The target is a DUF3768 domain-containing protein from Phyllobacteriaceae, and the sequence shown may be one domain of it. Its modelled binding site spans a set of strands, the loops around them and a helical stretch near the end of the chain.

Target sequence: MLDENLVKIRQLNDDLRIRRLGGTIVITAGIAGLGASAVTKTIAAIAAFDAFTPENDPNGEHDCAVMTVDGVKIIWKIDYYDLKRQFLSPDASDRNVTSRVMTVMRADEY

Starting binder, a nanobody (VHH): EVQLVESGGGLVQPGGSLRLSCAASGFTFSPIDIIGWVRRAPGKGEELVARINLALGETSYADSVKGRFTISADISKNTAYLQMNSLRVEDTAVYYCAKLERYPFLGRIEVLYWGQGTLVTVSS

A model of the two together, with the target as the first chain:
């Protein structure tokens, strides 16, 4: 049985990654510099990503991964901040107190 | 239980070299992991001297050690290393291996797990 909070966190993270709901997606200069078409393709590839394993996702949150898109190794990472984005969220499972942000970056920027 | 155990510290003369090792247990290195070395010298705060992003092996160094220190990792041995060359008296410190967590949006990097520390003394 999965923990109830874990199930909620995973679903909130998947909603942001897959459906672009419930949070903010930001890209770094390294990603922006690939050009608009490559950025669009990268975001789509992140939404389609399903290769989670116990080794790369040990907490089961679906919060980050390393992947390659058209030969460029990238990292995407969802972090849970308080609503003012100054500190970490007091409860990552509660969308009312959490500002969820996915940052997309080149692996060499991480 | 996550543990980081350092070794390789000791007494060395100025201009000498040391190689520190950091053996991880309780987790296996993965591409998302960042491993770093933090030092604490008497009368000074903490300084992150080196870090390695395991995804590409990309490294970053403090200006105080650039060109003299090299961080590396051997994923198959679950071990990170700090090669310290051209050591100076100012490098005297306790050196800690650390597993780091990066928060890119906030521009912060924080120590998630600390090692026990190993003393490096550079003296004539």
């Amino acid at each position: 049985m999965l923990d109830e909070n874990l199930v909620k966190i995973r679903q909130l993270n998947d909603d942001l990654r897959i459906r672009r709901l419930g949070g903010t997606i930001v890209i770094t200069a390294g990603i922006a510099g690939l050009g608009a078409s490559a950025v669009t393709k990268t975001i789509a590839a992140i939404a389609a990503f399903d290769a989670f394993t116990p080794e790369n996702d040990p907490n089961g949150e679906h919060d980050c991964a390393v992947m390659t898109v058209d030969g460029v190794k990238i990292i995407w990472k969802i972090d849970y901040y308080d609503l003012k984005r100054q500190f970490l969220s007091p409860d990552a499972s509660d969308r009312n107190v959490t500002s969820r942000v996915m940052t997309v970056m080149r692996a060499d920027e991480y | 239980e996550v543990q980081l155990v350092e070794s390789g510290g000791g007494l060395v003369q100025p201009g000498g070299s040391l190689r520190l090792s950091c053996a991880a247990s309780g987790f296996t290195f993965s591409p998302i992991d960042i491993i770093g070395w933090v030092r604490r010298a008497p009368g000074k705060g903490e300084e992150l001297v080196a870090r390695i992003n395991l995804a590409l092996g990309e490294t970053s160094y403090a200006d105080s050690v650039k060109g003299r220190f090299t961080i590396s990792a051997d994923i198959s041995k679950n071990t990170a290393y700090l090669q310290m060359n051209s050591l100076r008296v100012e490098d005297t410190a306790v050196y800690y291996c650390a597993k780091l967590e990066r928060y890119p949006f906030l521009g912060r990097i924080e120590v998630l797990y600390w090692g026990q520390g190993t003393l490096v003394t550079v003296s004539s």

All structures and effects on binding here are computed predictions, not measurements. Numbering is sequential along each chain rather than by an antibody scheme. Every mutation is in the binder, and each variant is compared with the parent sequence, the best design up to that point.

## Variant 1: R102I

Does the R102I variant retain, exceed or fall short of the binding of the parent sequence?

Prediction: It retains it. In CDR3, arginine and isoleucine both form a backbone hydrogen bond to target Lys77 and rest against target Tyr110, so the positive charge seems dispensable here. The mutation is not kept.

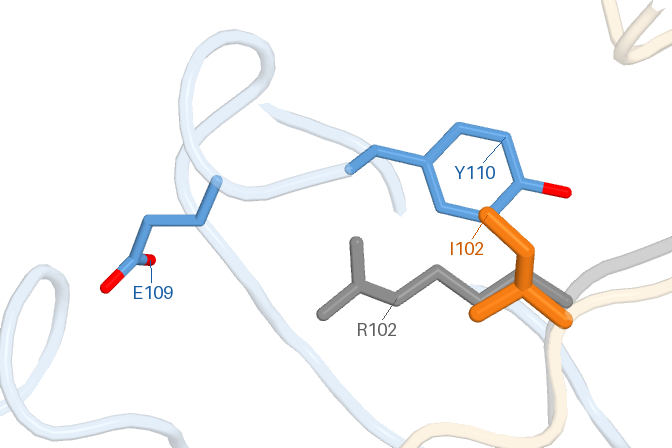
R102I is shown near target Glu109 and Tyr110, with the old side chain gray, the new one orange and target residues blue. Throughout, dashed lines are the polar contacts of just the one model drawn; the text follows the consensus of the predictions, so the two can differ.

## Variant 2: E58K

Is E58K a neutral change as far as binding goes?

Prediction: No, it is beneficial. Glu58 in CDR2 has no consistent target contact, whereas lysine lies against target Asp108 and hydrogen bonds to its backbone. A positive side chain plausibly suits this acidic neighbor better than a negative one. Elsewhere, binder Ile32 gains contact with target Val66, and binder Phe105 loses target Val26. E58K is carried forward.

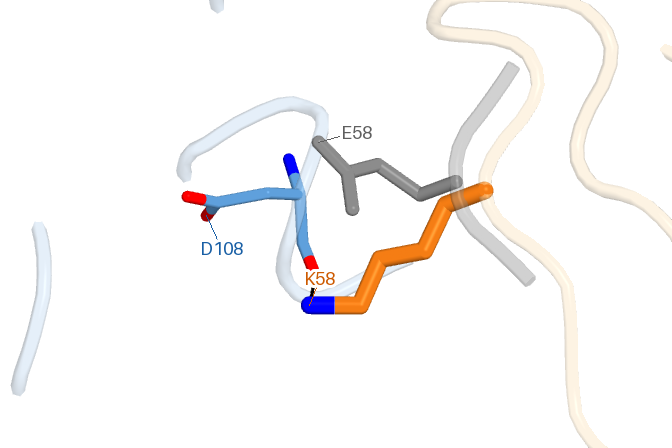
E58K is shown beside target Asp108.

## Variant 3: P104R

Does P104R compromise binding?

Prediction: Yes, severely. Pro104 in CDR3 sits against Thr103 and Met105 on a target strand. With arginine, the binder cannot be placed reliably, so there are no new contacts to interpret. A long, charged side chain may fit poorly where a compact, nonpolar one sat. The parent sequence stands.

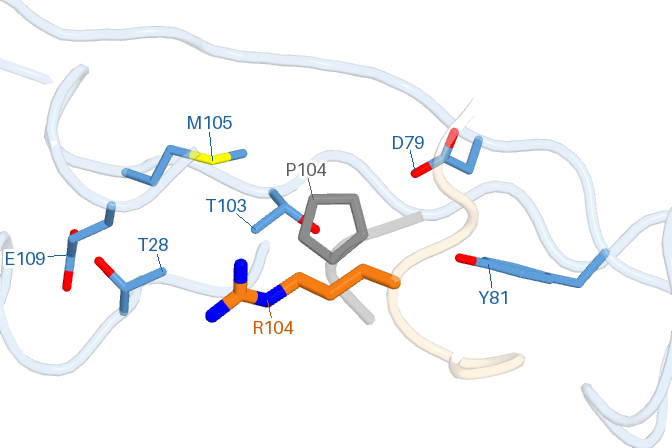
P104R is shown with nearby target residues, including Asp79, Thr103 and Met105.

## Variant 4: R102I

Suppose the budget covers only variants that improve binding. Does R102I qualify with Lys58 now in the binder?

Prediction: It qualifies; binding goes up. In this parent sequence, Arg102 also hydrogen bonds to the backbone of target Glu109 and Tyr110. Isoleucine gives up those bonds, keeping the backbone bond to target Lys77 and the packing against Tyr110. These contacts do not explain the gain, but the contrast with variant 1 suggests that a mutation's effect depends on the surrounding sequence. R102I is carried forward.

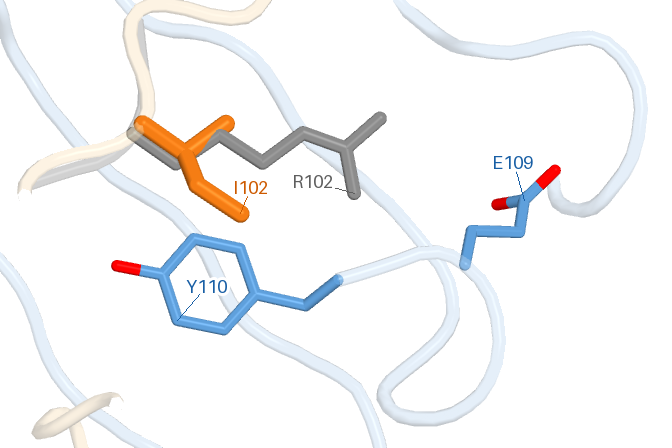
R102I is shown beside target Glu109 and Tyr110.

## Variant 5: I34V and L56I

Does the variant with I34V and L56I retain, exceed or fall short of the parent sequence's binding?

Prediction: It exceeds it. Val34 in CDR1 touches target Tyr110, as isoleucine did. Ile56 in CDR2 keeps leucine's contacts with target Ala107 and Asp108 but loses Lys73, while binder Phe105 regains target Val26. Both mutations reshape a nonpolar side chain and may refine the fit, though neither can be credited alone. Both are carried forward.

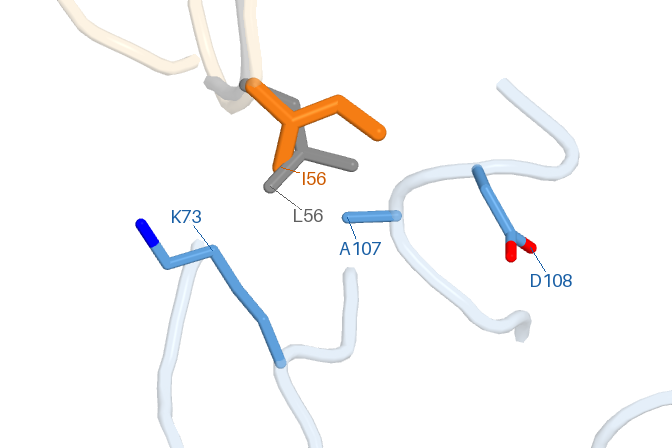
L56I is shown with target Lys73, Ala107 and Asp108.

## Variant 6: I32F and N53T

Is the combination of I32F and N53T neutral for binding?

Prediction: No, it is highly detrimental. Phe32 in CDR1 meets target Cys64, Ala65 and Val66, as isoleucine did. In CDR2, Asn53 hydrogen bonds to the backbone of target Ala107 and Tyr110, but threonine only leans on Tyr110. Binder Pro31 and Ala55 lose target Val66, and Ala55 loses its backbone bond to target Lys73, although binder Lys58 gains a bond to the Tyr110 backbone. Added bulk, lost bonds or both could be responsible. Neither mutation is kept.

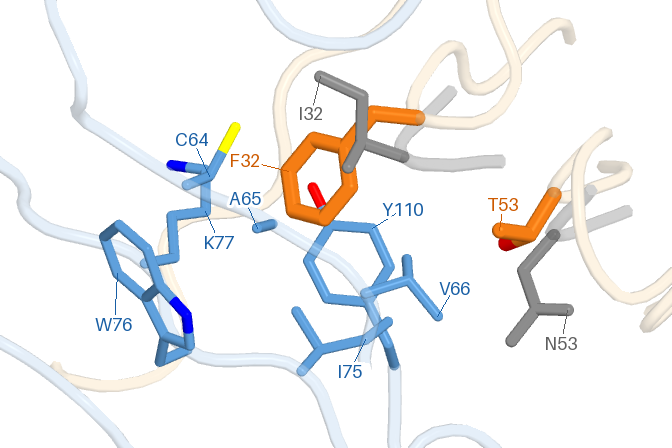
I32F and N53T are shown among target residues including Cys64, Ala65, Val66 and Tyr110.

## Variant 7: Y103I

Is binding compromised by Y103I?

Prediction: Yes, greatly. Tyr103 in CDR3 lies against target Asp79 and Leu88, while isoleucine keeps Leu88 and trades Asp79 for Tyr81. Binder Pro104 loses target Met105, and binder Glu101 gains packing against target Lys77. The broad aromatic ring may seat this loop in a way a shorter, branched side chain cannot. Tyrosine stays.

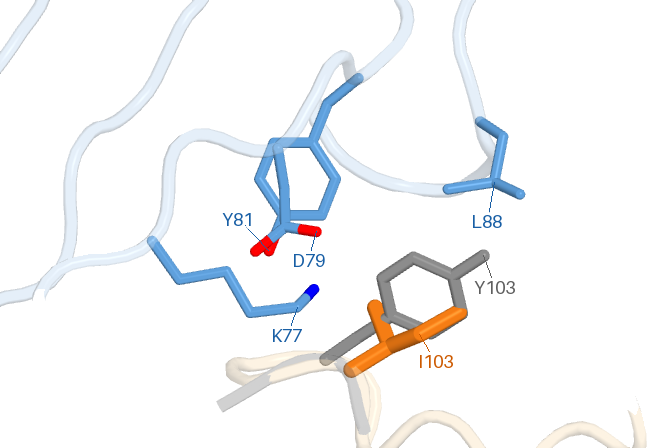
Y103I is shown with target Lys77, Asp79, Tyr81 and Leu88.

## Variant 8: N53Y

If only variants that improve binding are worth making, does N53Y qualify?

Prediction: It does not; binding drops sharply. Tyrosine touches target Tyr110 but lacks asparagine's hydrogen bonds to the backbone of target Ala107 and Tyr110. Binder Pro31 also loses target Val66, and binder Lys58 no longer packs against target Asp108. A large ring appears to be a poor substitute for a small, well-placed amide. The parent sequence is unchanged.

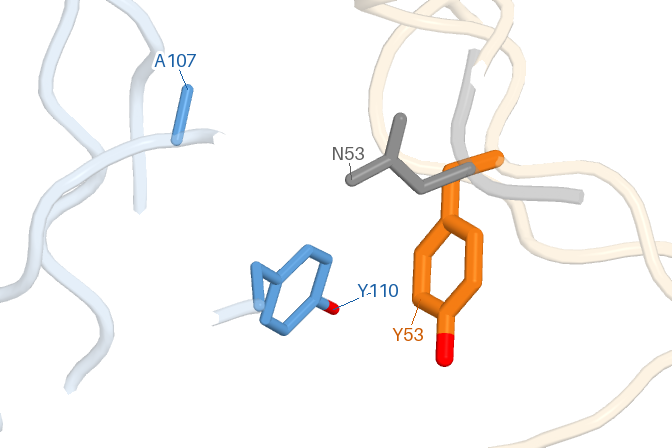
N53Y is shown beside target Ala107 and Tyr110.

## Variant 9: P104V and F105W

With P104V and F105W together, does binding match, exceed or fall short of that of the parent sequence?

Prediction: It roughly matches it. In CDR3, Val104 keeps proline's contacts with target Thr103 and Met105 and adds a backbone hydrogen bond to target Asp79. Binder Trp105 keeps phenylalanine's contacts with target Tyr81 and Arg85 and adds a backbone bond to Tyr81, but loses Val26 and Val101. Binder Thr28, Ser30 and Leu106 gain contacts with target Glu55, Asn56 and Gln86, respectively. Gains and losses may cancel, and neither mutation is kept.

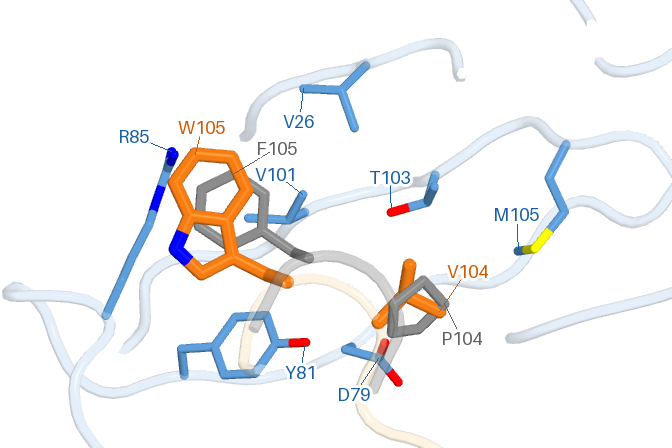
P104V and F105W are shown with target Val26, Asp79, Tyr81, Arg85, Val101, Thr103 and Met105.

## Variant 10: I56F and R108L

Taken together, are I56F and R108L neutral as far as binding goes?

Prediction: No, they are detrimental. Binder Phe56 touches target Ala107 and Asp108, like isoleucine. In CDR3, Arg108 hydrogen bonds to the backbone of target Gln86, whereas leucine only grazes target Leu88. The cost could come from that lost bond, the bulkier ring or both. Neither is carried forward.

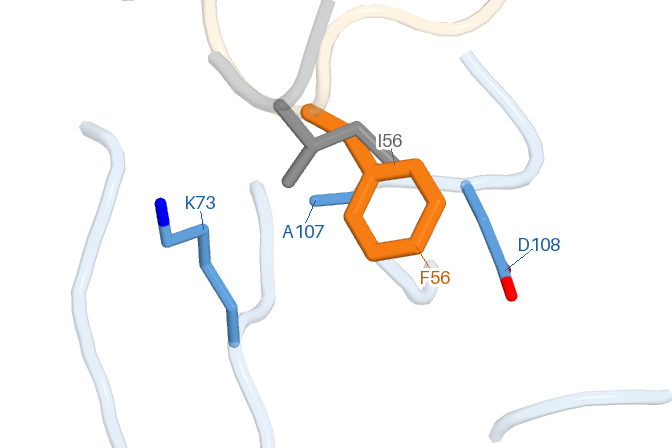
I56F is shown with target Lys73, Ala107 and Asp108.

## Variant 11: F105L

Does F105L compromise binding?

Prediction: No, binding is intact. Leucine keeps phenylalanine's contacts with target Tyr81, Arg85 and Val101 but loses Val26, while binder Leu106 gains target Gln86. This patch seems to accept a nonpolar side chain without an aromatic ring. With no clear gain, the parent sequence stands.

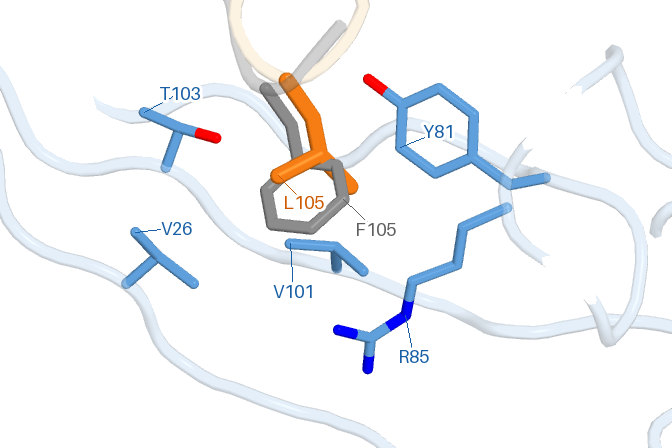
F105L is shown with target Val26, Tyr81, Arg85, Val101 and Thr103.

## Variant 12: V34Y

On a budget reserved for improved binding, does V34Y qualify?

Prediction: It does not; binding falls steeply. Tyrosine keeps valine's contact with target Tyr110 and even adds a hydrogen bond to its backbone, while binder Phe105 loses target Val26. The contacts do not account for so large a drop. Since valine and isoleucine both fit at this CDR1 position, the ring may be too bulky. Valine stays.

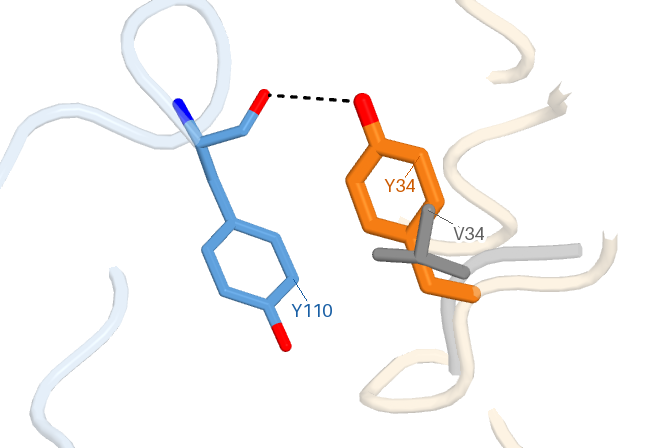
V34Y is shown beside target Tyr110.

## Variant 13: S30R

Does the S30R variant retain, exceed or fall short of the binding of the parent sequence?

Prediction: It exceeds it. Ser30 in CDR1 only brushes Glu55 and Asn56 in a target loop. Arginine lies against both, reaches target Pro58 and hydrogen bonds to the Asn56 backbone. Its length probably helps it reach the loop, and its charge may suit the acidic Glu55. S30R is carried forward.

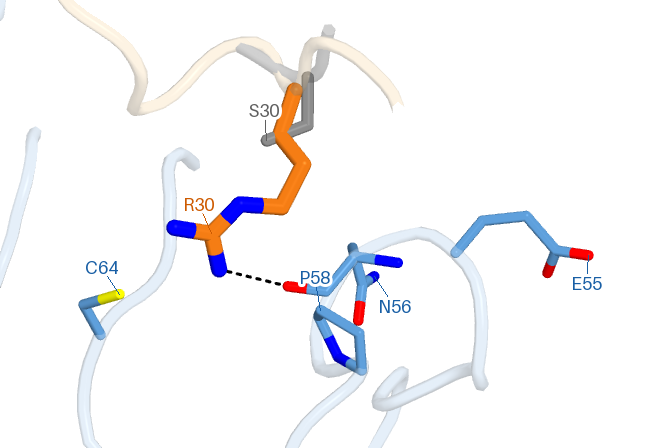
S30R is shown with target Glu55, Asn56, Pro58 and Cys64.

## Variant 14: I32T

Is I32T a neutral change for binding?

Prediction: No, it is detrimental. Binder Ile32 covers target Cys64, Ala65, Val66, Ile75 and Tyr110, of which threonine keeps only Cys64 and Ala65. Binder Pro31 trades target Val66 for Asn56, and binder Arg30 gains a salt bridge to target Asp63. A smaller, polar side chain likely leaves this largely hydrophobic patch underfilled. Isoleucine stays.

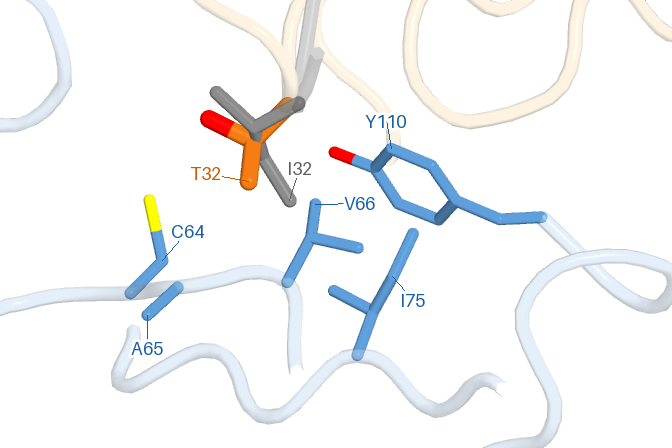
I32T is shown with target Cys64, Ala65, Val66, Ile75 and Tyr110.

## Variant 15: F105L

With Arg30 now in the binder, does F105L compromise binding?

Prediction: No, binding remains intact. Leucine again keeps target Tyr81, Arg85 and Val101 and loses Val26. The same outcome in two backgrounds suggests that the Val26 contact is dispensable. The mutation is not kept.

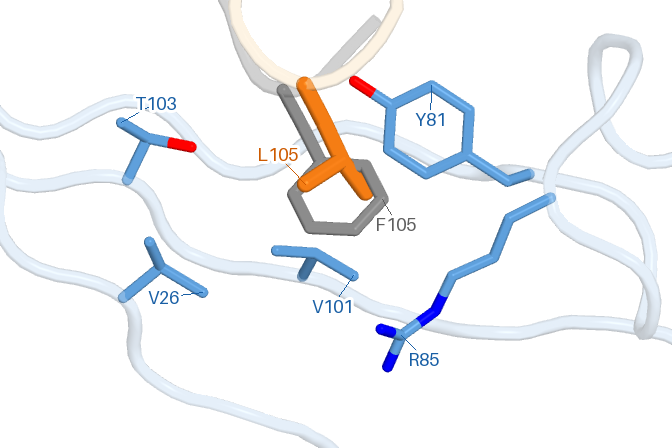
F105L is shown among target Val26, Tyr81, Arg85, Val101 and Thr103.

## Variant 16: N53D

If a variant must improve binding to be funded, does N53D qualify?

Prediction: It does not; binding goes down. Aspartate loses asparagine's bonds to the backbone of target Ala107 and Tyr110 and scarcely reaches Tyr110. Binder Arg51 and Pro104 gain contacts with that tyrosine, but binder Lys58 stops packing against target Asp108. Aspartate is similar in size to asparagine, so its missing hydrogen bond donor or its negative charge near an acidic stretch is the likely cause. Asparagine stays.

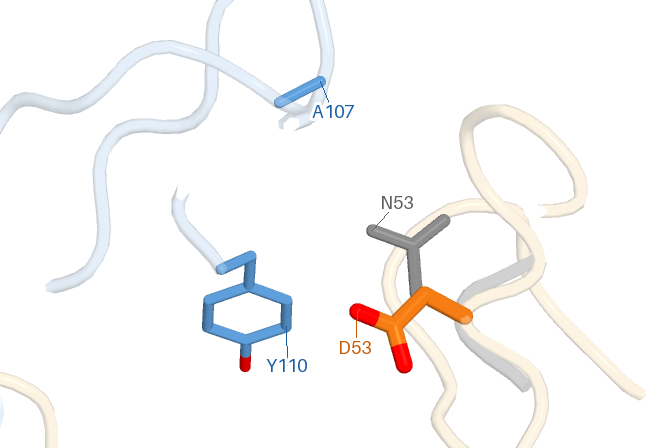
N53D is shown beside target Ala107 and Tyr110.

## Variant 17: R30Y

Does the R30Y variant retain, exceed or fall short of the parent sequence's binding?

Prediction: It falls short of it. Tyrosine still meets target Glu55 and Asn56, but lacks arginine's contact with target Pro58 and its bond to the Asn56 backbone. Size alone therefore seems insufficient at this loop. Arginine stays.

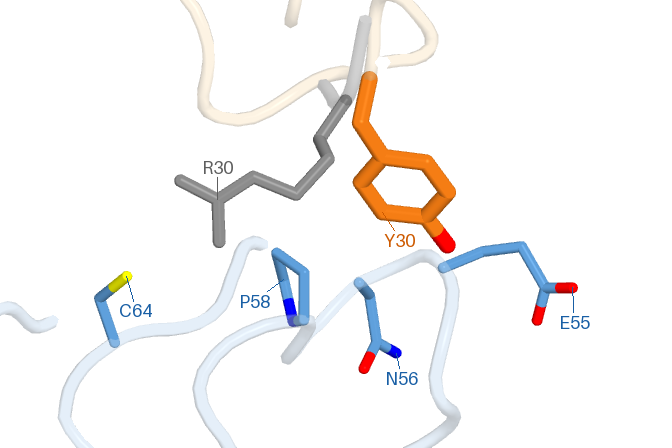
R30Y is shown with target Glu55, Asn56, Pro58 and Cys64.

## What the predictions favor

The best design overall is variant 13, which carries S30R, I34V, L56I, E58K and R102I. It is predicted to bind far better than the starting binder, and its interface is modelled with confidence.

Its sequence: EVQLVESGGGLVQPGGSLRLSCAASGFTFRPIDVIGWVRRAPGKGEELVARINLAIGKTSYADSVKGRFTISADISKNTAYLQMNSLRVEDTAVYYCAKLEIYPFLGRIEVLYWGQGTLVTVSS

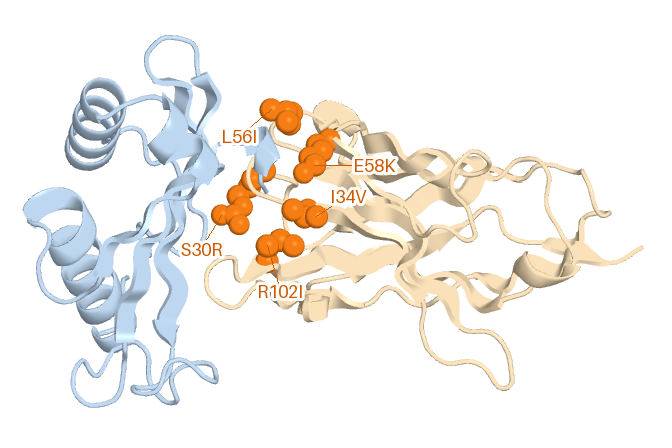
The whole complex is shown with the target pale blue, the binder pale orange and side chains that differ from the start as orange spheres.

In the binder's CDR1, the predictions favor a long, positive hydrogen bond donor at position 30 for the target loop around Asn56. They also favor branched, nonpolar side chains at 32 and 34, facing the target's Val66 patch and Tyr110. In CDR2, they favor asparagine at 53 to bond with the target backbone and lysine at 58 beside target Asp108. Isoleucine at 56 is favored only as tested, together with valine at 34.

In CDR3, the predictions favor tyrosine at 103, a compact side chain at 104 and, once Lys58 is present, isoleucine at 102. Position 105 accepts phenylalanine or leucine. Binder Glu101 forms a modelled salt bridge with target Lys77, but no variant tests its importance.

The single changes to avoid most, by these predictions, are tyrosine at binder position 34 or 53, isoleucine at 103 and arginine at 104. Tyrosine at 30, threonine at 32 and aspartate at 53 carry smaller but clear predicted costs.